The target is a PH domain of mouse FERM, ARHGEF and pleckstrin domain-containing protein 1. The site spans several strands, their adjoining loops and a short stretch of helix, and mixes hydrophobic, polar and charged side chains.

Target sequence: EFIRLGSLSKLSGKGLQQRMFFLFNDVLLYTSRGLTASNQFKVHGQLPLYGMTIEESEEEWGVPHCLTLRGQRQSIIVAASSRSEMEKWMEDIQMAID

Starting minibinder, 93 residues: GPVRFRARDSRGNVWTVYSNGSPEEARRMARIALDVLARLRLPRPYKVDASKYGLREIYILHLEDSRGNEHLFVDVTDRNGNEYDAQLILERQ

Computed backbone of the complex, before any changes:
């Protein structure tokens, strides 16, 4: 079940890169722009919600409004455009985990 | 799906590798990152000559977290435009 769509910056080899994130009741997907420009998305990765934890991590990485999403097999570091947006993401992801 | 394993750099240090690529892609990304490790500069992304590896684009970012742990973030775009990443975390001495 789909819950939320929004943009977050993900820490990567190029630094922070903006990605589209899709929150479902059991998984968080994120995309890159696809090979075509016509509203095509290419799934770049996914993070199952089972066992996931969420932490504010601005201190750890020096990135404003930053969250570390720790899955059982993989973690990702993301940043929202504002504290308000960060808090909304935390709330929605935590609710989907529960 | 997600891949996790350990790799050694040229000085014998061990890095835990996490990746969303296939096992073969993940091992390759780790080898590339560790081969250029000495040339990386905190916290500036480093562009690797991707043509040498049959890839379109390779970037590596070396960061130190607030506890002093070292991380390498690797981004690869293959010639088909598929994107993969890896994170290498230096194991404690």
């Amino acid at each position: 079940e789909f819950i939320r769509l929004g943009s977050l910056s993900k820490l990567s080899g190029k630094g922070l890169q903006q990605r589209m994130f899709f929150l479902f009741n059991d998984v968080l997907l994120y995309t890159s722009r696809g090979l075509t420009a016509s509203n095509q998305f290419k799934v770049h990765g996914q993070l199952p919600l089972y066992g996931m934890t969420i932490e504010e991590s601005e201190e750890e990485w020096g990135v404003p409004h930053c969250l570390t999403l720790r899955g059982q097999r993989q973690s990702i570091i993301v940043a929202a455009s504002s504290r308000s947006e960060m808090e909304k993401w935390m709330e929605d992801i935590q609710m989907a985990i529960d | 799906g997600p891949v996790r394993f350990r790799a050694r750099d040229s000085r014998g240090n061990v890095w835990t590798v996490y990746s969303n690529g296939s096992p073969e892609e993940a091992r390759r990304m780790a080898r590339i990152a560790l081969d250029v490790l000495a040339r990386l500069r905190l916290p500036r992304p480093y562009k690797v000559d991707a043509s040498k590896y049959g890839l379109r684009e390779i970037y590596i970012l070396h960061l130190e977290d607030s506890r002093g742990n070292e991380h390498l973030f690797v981004d690869v775009t293959d010639r088909n435009g598929n994107e993969y990443d890896a994170q290498l975390i230096l194991e404690r001495q």

Every structure and effect on binding here is computed by a predictive model, not measured. Each mutant is made from and compared with the reference, the best design so far. Changes are always in the binder, and target residues are identified as such.

The model suggests that D75N raises affinity for the target. On strand 5, the aspartate rests against target G13; the asparagine also reaches target K14 and hydrogen-bonds to target Q17, as binder E83 now does too. An amide that can both donate and accept hydrogen bonds may suit this loop better. The mutant becomes the reference.

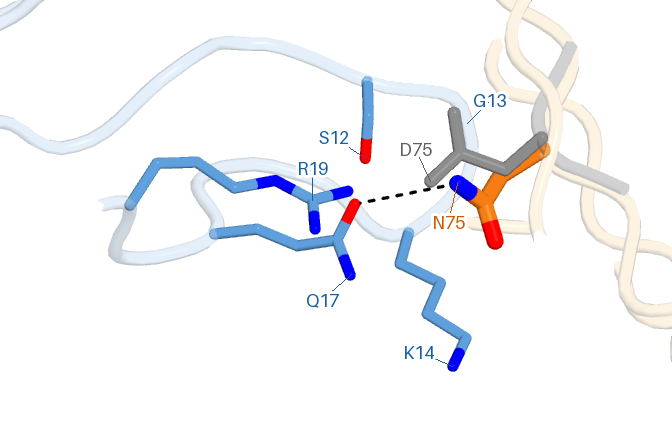
D75N beside target G13, K14 and Q17, with the old side chain gray, the new one orange and target residues blue. In every panel, a dashed line is a polar contact in that particular model; a bond that most other predictions lack is treated as absent in the text.

The binder with L63K and Q87R should bind more avidly than the reference. On strand 4, K63 lies against target L11 and W61, where the leucine meets only W61. On strand 6, R87 turns a glancing contact with target S75 into hydrogen bonds to its backbone and side chain. Either change could be responsible, and both are carried forward.

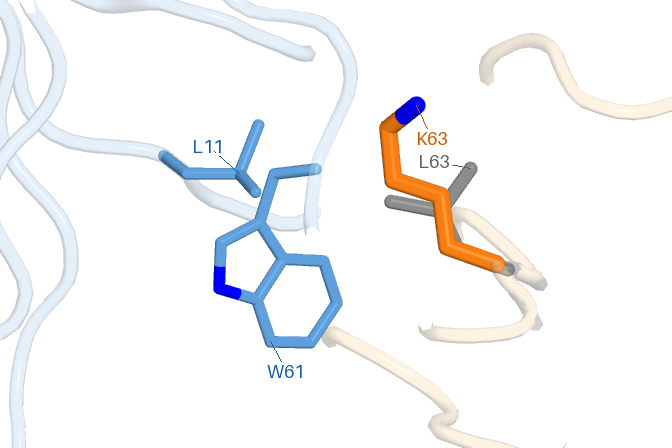
L63K beside target L11 and W61.

In the mutant with R67K and R87Y, predicted recognition of the target is poorer. Loop residue 67 loses its salt bridge to target E60, while Y87 gives up the bonds to target S75 and only grazes target W61. The two effects cannot be separated, and the reference stands.

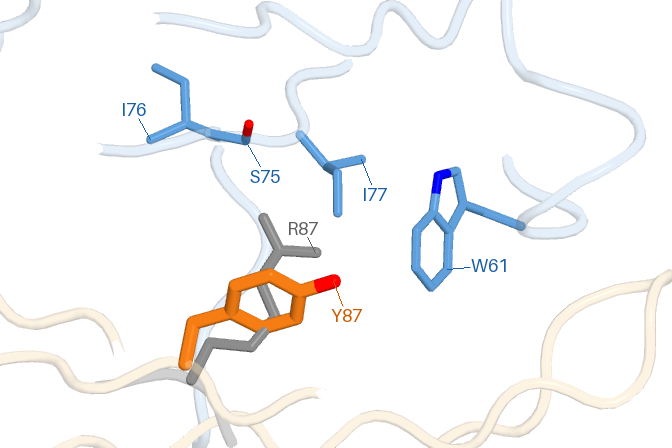
R87Y beside target W61 and S75.

Consider N75K, which is predicted to worsen binding greatly. The asparagine fits against target G13, K14 and Q17, but with lysine the binder has no reliable placement. A long, positive side chain may be unwelcome so near target K14 and R19. N75 stays.

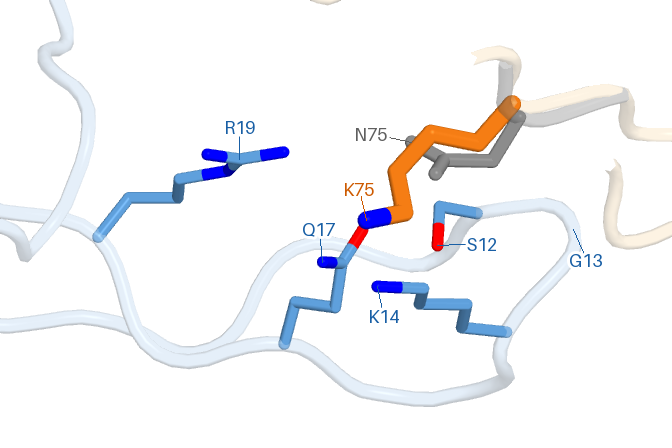
N75K laid onto the reference pose, near target K14, Q17 and R19.

The binder with D65L and F73N is expected to underperform the reference by a wide margin. On strand 4, L65 still meets target E60 and W61, without the aspartate's charge repulsion. On strand 5, F73 spans target L11, S12, W61 and I77, whereas N73 reaches only the first two. Lost hydrophobic cover is the likelier cause, though it is not isolated. Neither change is kept.

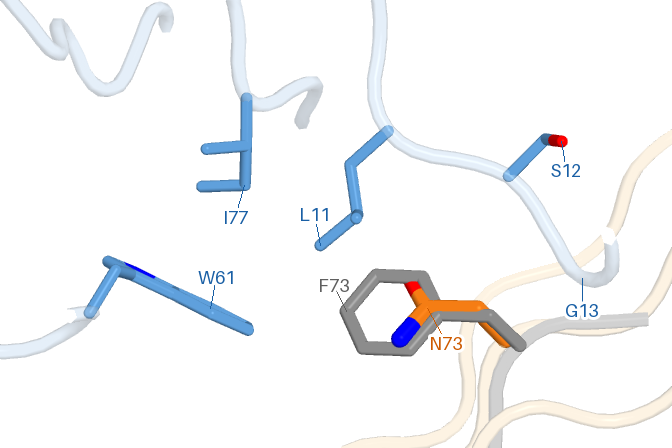
F73N beside target L11, S12, W61 and I77.

The model suggests that N75D with R87L leaves affinity far lower. D75 bonds to the backbone of target G13 but loses target K14 and Q17, and L87 has no side-chain donor for target S75. The result agrees with the earlier preference for N75, although the leucine may contribute. Both are dropped.

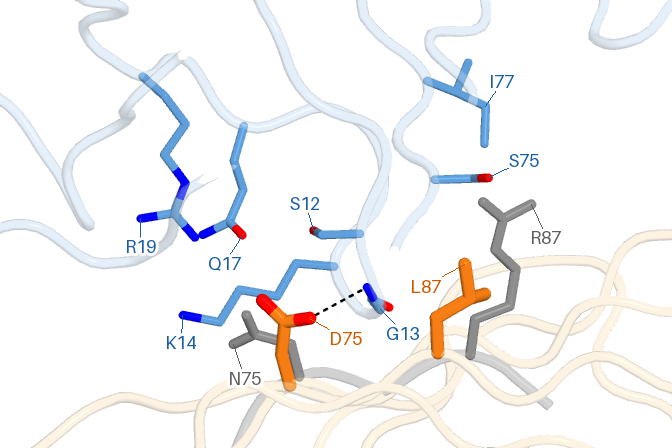
N75D and R87L with target G13, K14, Q17 and S75.

The binder with S66N and D85N should bind far less avidly than the reference. Loop residue 66 loses its backbone hydrogen bond to target E60. On strand 6, D85 forms a salt bridge with target K10 and a hydrogen bond to target H44; N85 instead lies on target W61 and I77, because the binder docks differently. The acid may help set the orientation, but this pair cannot establish that. The reference is unchanged.

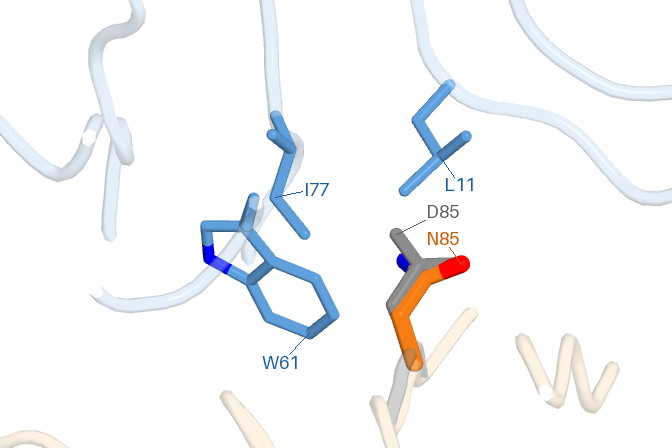
D85N near target L11, W61 and I77, with the old binder laid onto the new pose.

With E25Y and D85E, modelled recognition stays about the same. Position 25, on helix 1, makes no lasting target contact in either form. E85 bridges to target K10 and R19 and gives up the bond to target H44, so retaining the charge may be enough. Neither change is adopted.

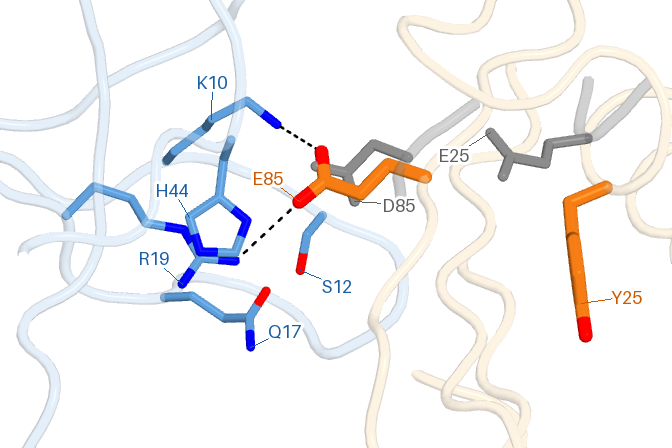
D85E and E25Y, with target K10, R19 and H44 drawn.

Consider R67D with D85V, a pair that sharply worsens predicted binding. The first puts an acid where arginine pairs with target E60, and the second removes the acid facing target K10. The model finds no dependable pose, plausibly because charge pairing is disrupted, and the mutant is discarded.

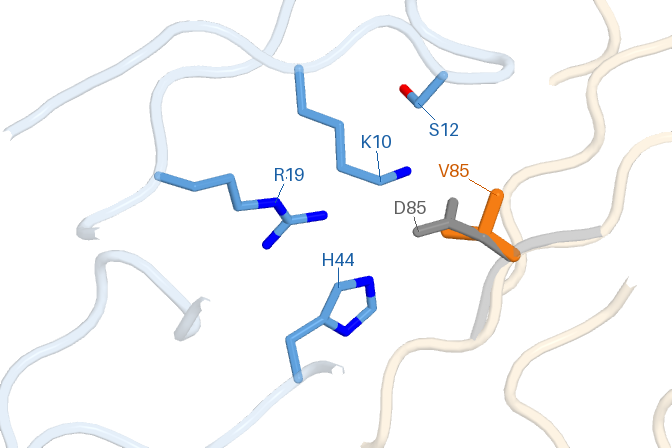
D85V laid onto the reference pose, near target K10, R19 and H44.

The binder with E57V and K63L is predicted to fall far short of the reference. Strand 4 residue E57 normally forms a salt bridge with target K14, and K63 lies on target L11 and W61; the mutant cannot be placed with confidence. Since earlier designs accommodate L63, suspicion falls on the lost acid. Both changes are rejected.

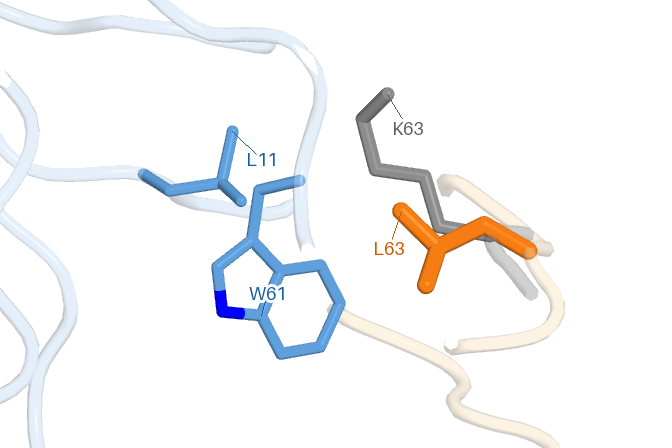
K63L laid onto the reference pose, near target L11 and W61.

The model suggests that E83Y leaves affinity about where it is. This strand 6 glutamate bonds to target Q17 and bridges to target R19, whereas the tyrosine leans on target K42 and H44. Ring packing may offset the lost polar contacts. The reference keeps E83.

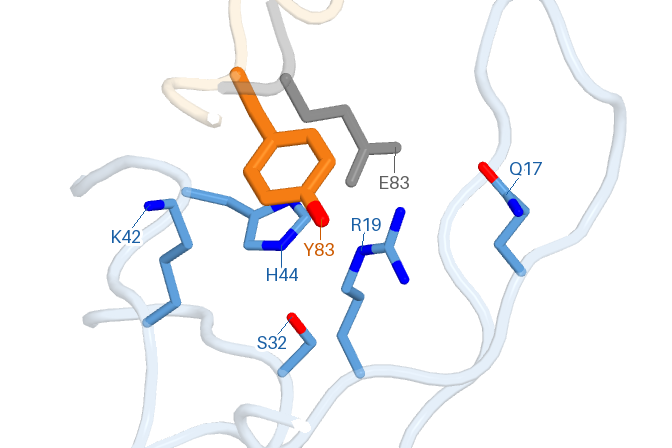
E83Y beside target Q17, R19, K42 and H44.

The binder with P45Y and F73R should bind much less avidly. The loop proline rests on target K14 and the phenylalanine covers the patch around target L11, W61 and I77, but the mutant has no credible pose. Burying a charge in that patch is probably costly, though the bulky tyrosine may also interfere. Neither is retained.

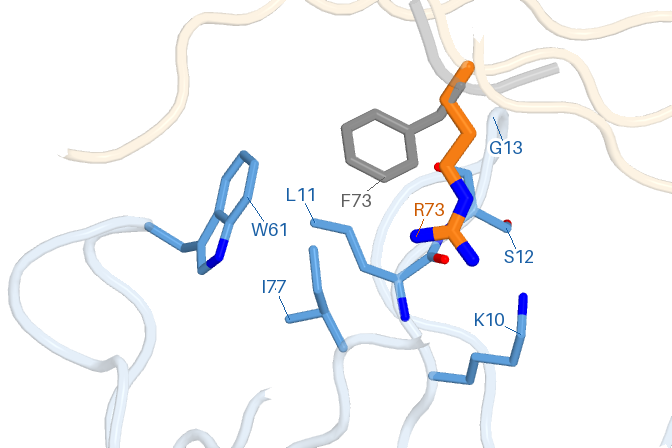
F73R laid onto the reference pose, near target L11, W61 and I77.

In the N20D mutant, predicted recognition is essentially intact. The loop asparagine bonds to the backbone of target H44, while the aspartate only brushes target Y30, H44 and G45. The bridge from binder R67 to target E60 also disappears, suggesting that neither interaction is essential. The reference stands.

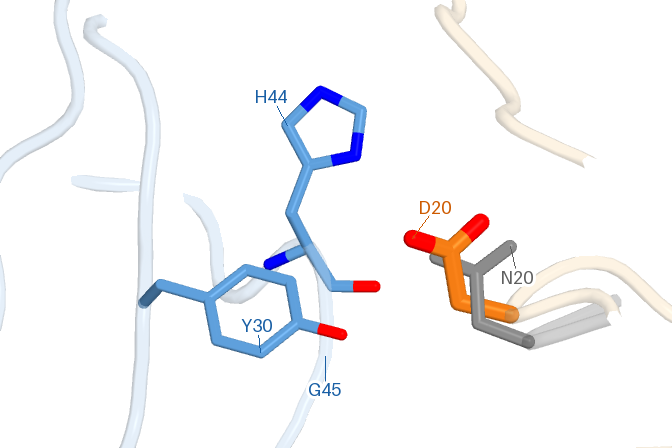
N20D beside target Y30, H44 and G45.

Consider P45Q, which tends to worsen binding in the model. Packing against target K14 gives way to hydrogen bonds with the backbone of target G13 and K14. The contacts alone do not explain the decline; proline may usefully stiffen the binder's loop. P45 stays.

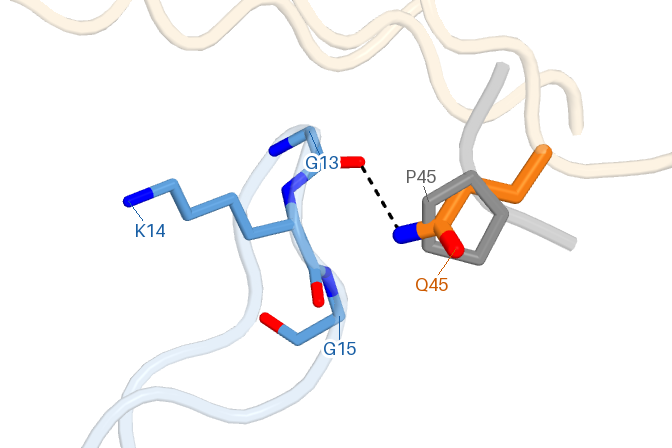
P45Q beside target G13, K14 and G15.

The binder with P2I and N20Q is predicted to outbind the reference. Near the N-terminus, I2 keeps the proline's contact with target Q74 and adds a backbone hydrogen bond to target R73, while Q20 preserves the bond to the backbone of target H44. Replacing proline frees a backbone NH, which may help, but neither change is tested alone. The gain comes despite losses elsewhere, including the bridge from R67 to target E60. This mutant becomes the reference.

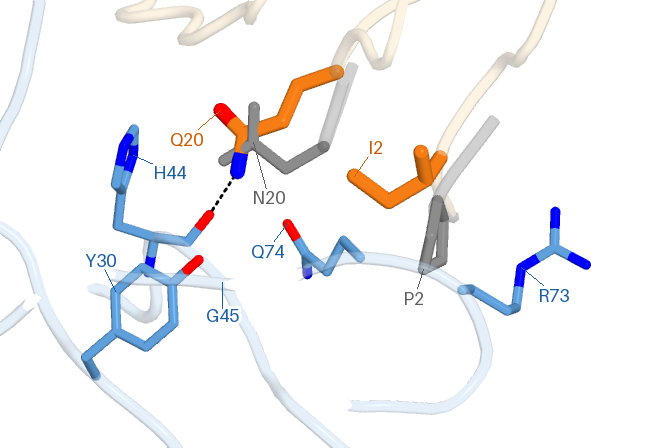
N20Q and P2I with target H44, R73 and Q74.

The model suggests that H71R with F73H leaves affinity far lower. In the reference, both strand 5 rings lie against target W61, and F73 extends over target L11 and I77. With more polar replacements no trustworthy pose emerges, again consistent with a patch that needs hydrophobic cover. The pair is dropped.

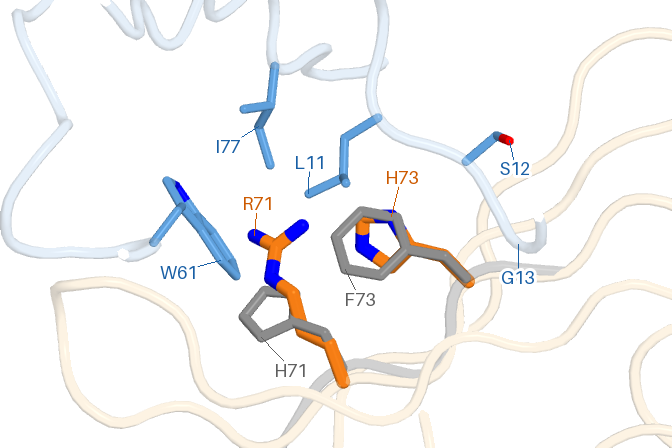
F73H and H71R laid onto the reference pose, near target L11, W61 and I77.

The binder with R87E should bind about as avidly as the reference. The arginine's bond to the backbone of target S75 fades to a slight touch, while binder Y18 gains contact with target R73 and Q74. Tolerance of a charge reversal suggests that position 87 need not be positive. R87 is nonetheless retained.

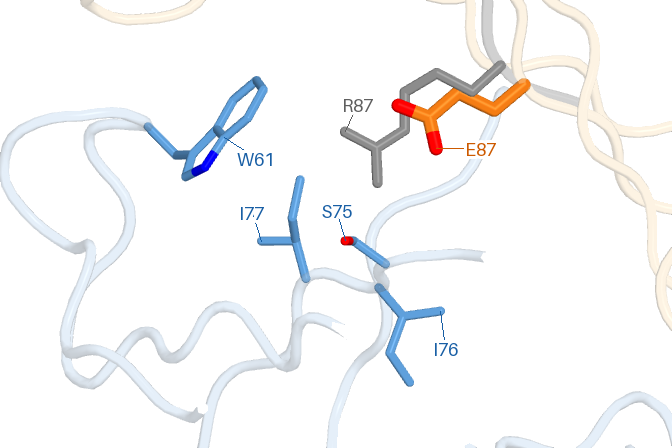
R87E beside target W61, S75 and I77.

In the D85S mutant, predicted recognition is far poorer. Serine cannot reproduce the aspartate's salt bridge to target K10 and may not reach target H44, and the binder no longer docks convincingly. As glutamate is tolerated, this single change points to a need for negative charge. D85 stays.

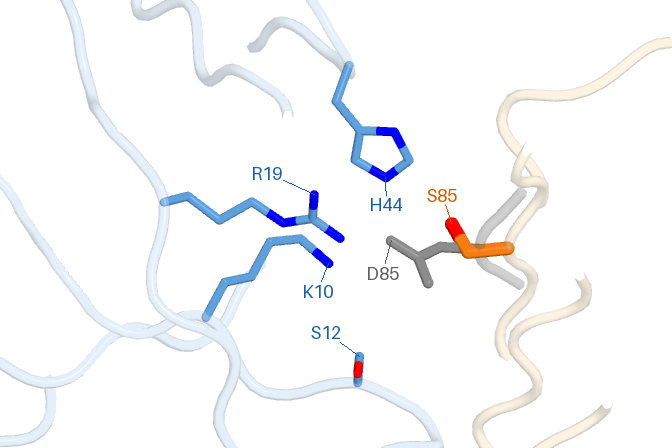
D85S laid onto the reference pose, near target K10, R19 and H44.

The best design overall carries P2I, N20Q, L63K, D75N and Q87R. Its interface is modelled with confidence, and it is predicted to bind far better than the start.

Final sequence: GIVRFRARDSRGNVWTVYSQGSPEEARRMARIALDVLARLRLPRPYKVDASKYGLREIYILHKEDSRGNEHLFVNVTDRNGNEYDARLILERQ

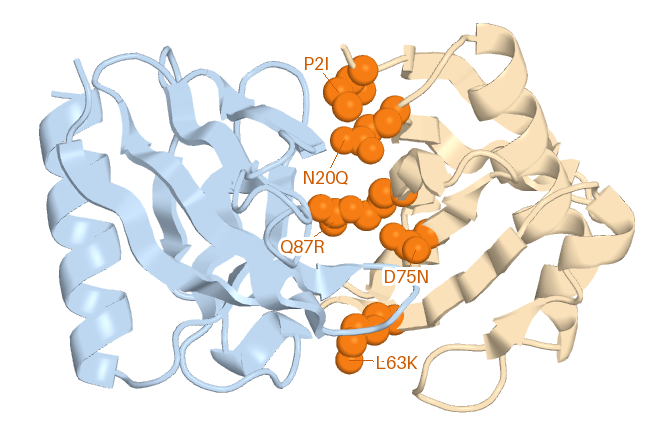
The final complex, with the target pale blue, the binder pale orange and side chains that differ from the start as orange spheres.

The predictions favor a binder with an acid at 85 facing target K10, a neutral amide at 75 beside target G13 and Q17, and proline at 45 against target K14. On the weaker evidence of paired changes, they also favor phenylalanine at 73 over target L11, W61 and I77, an acid at 57 for target K14, K63 together with R87, and I2 together with Q20. Positions 20, 83 and 87 allow some variation. The model argues against removing the charge at 85, placing a charge at 75 or putting glutamine at 45, and probably against any polar side chain at 73.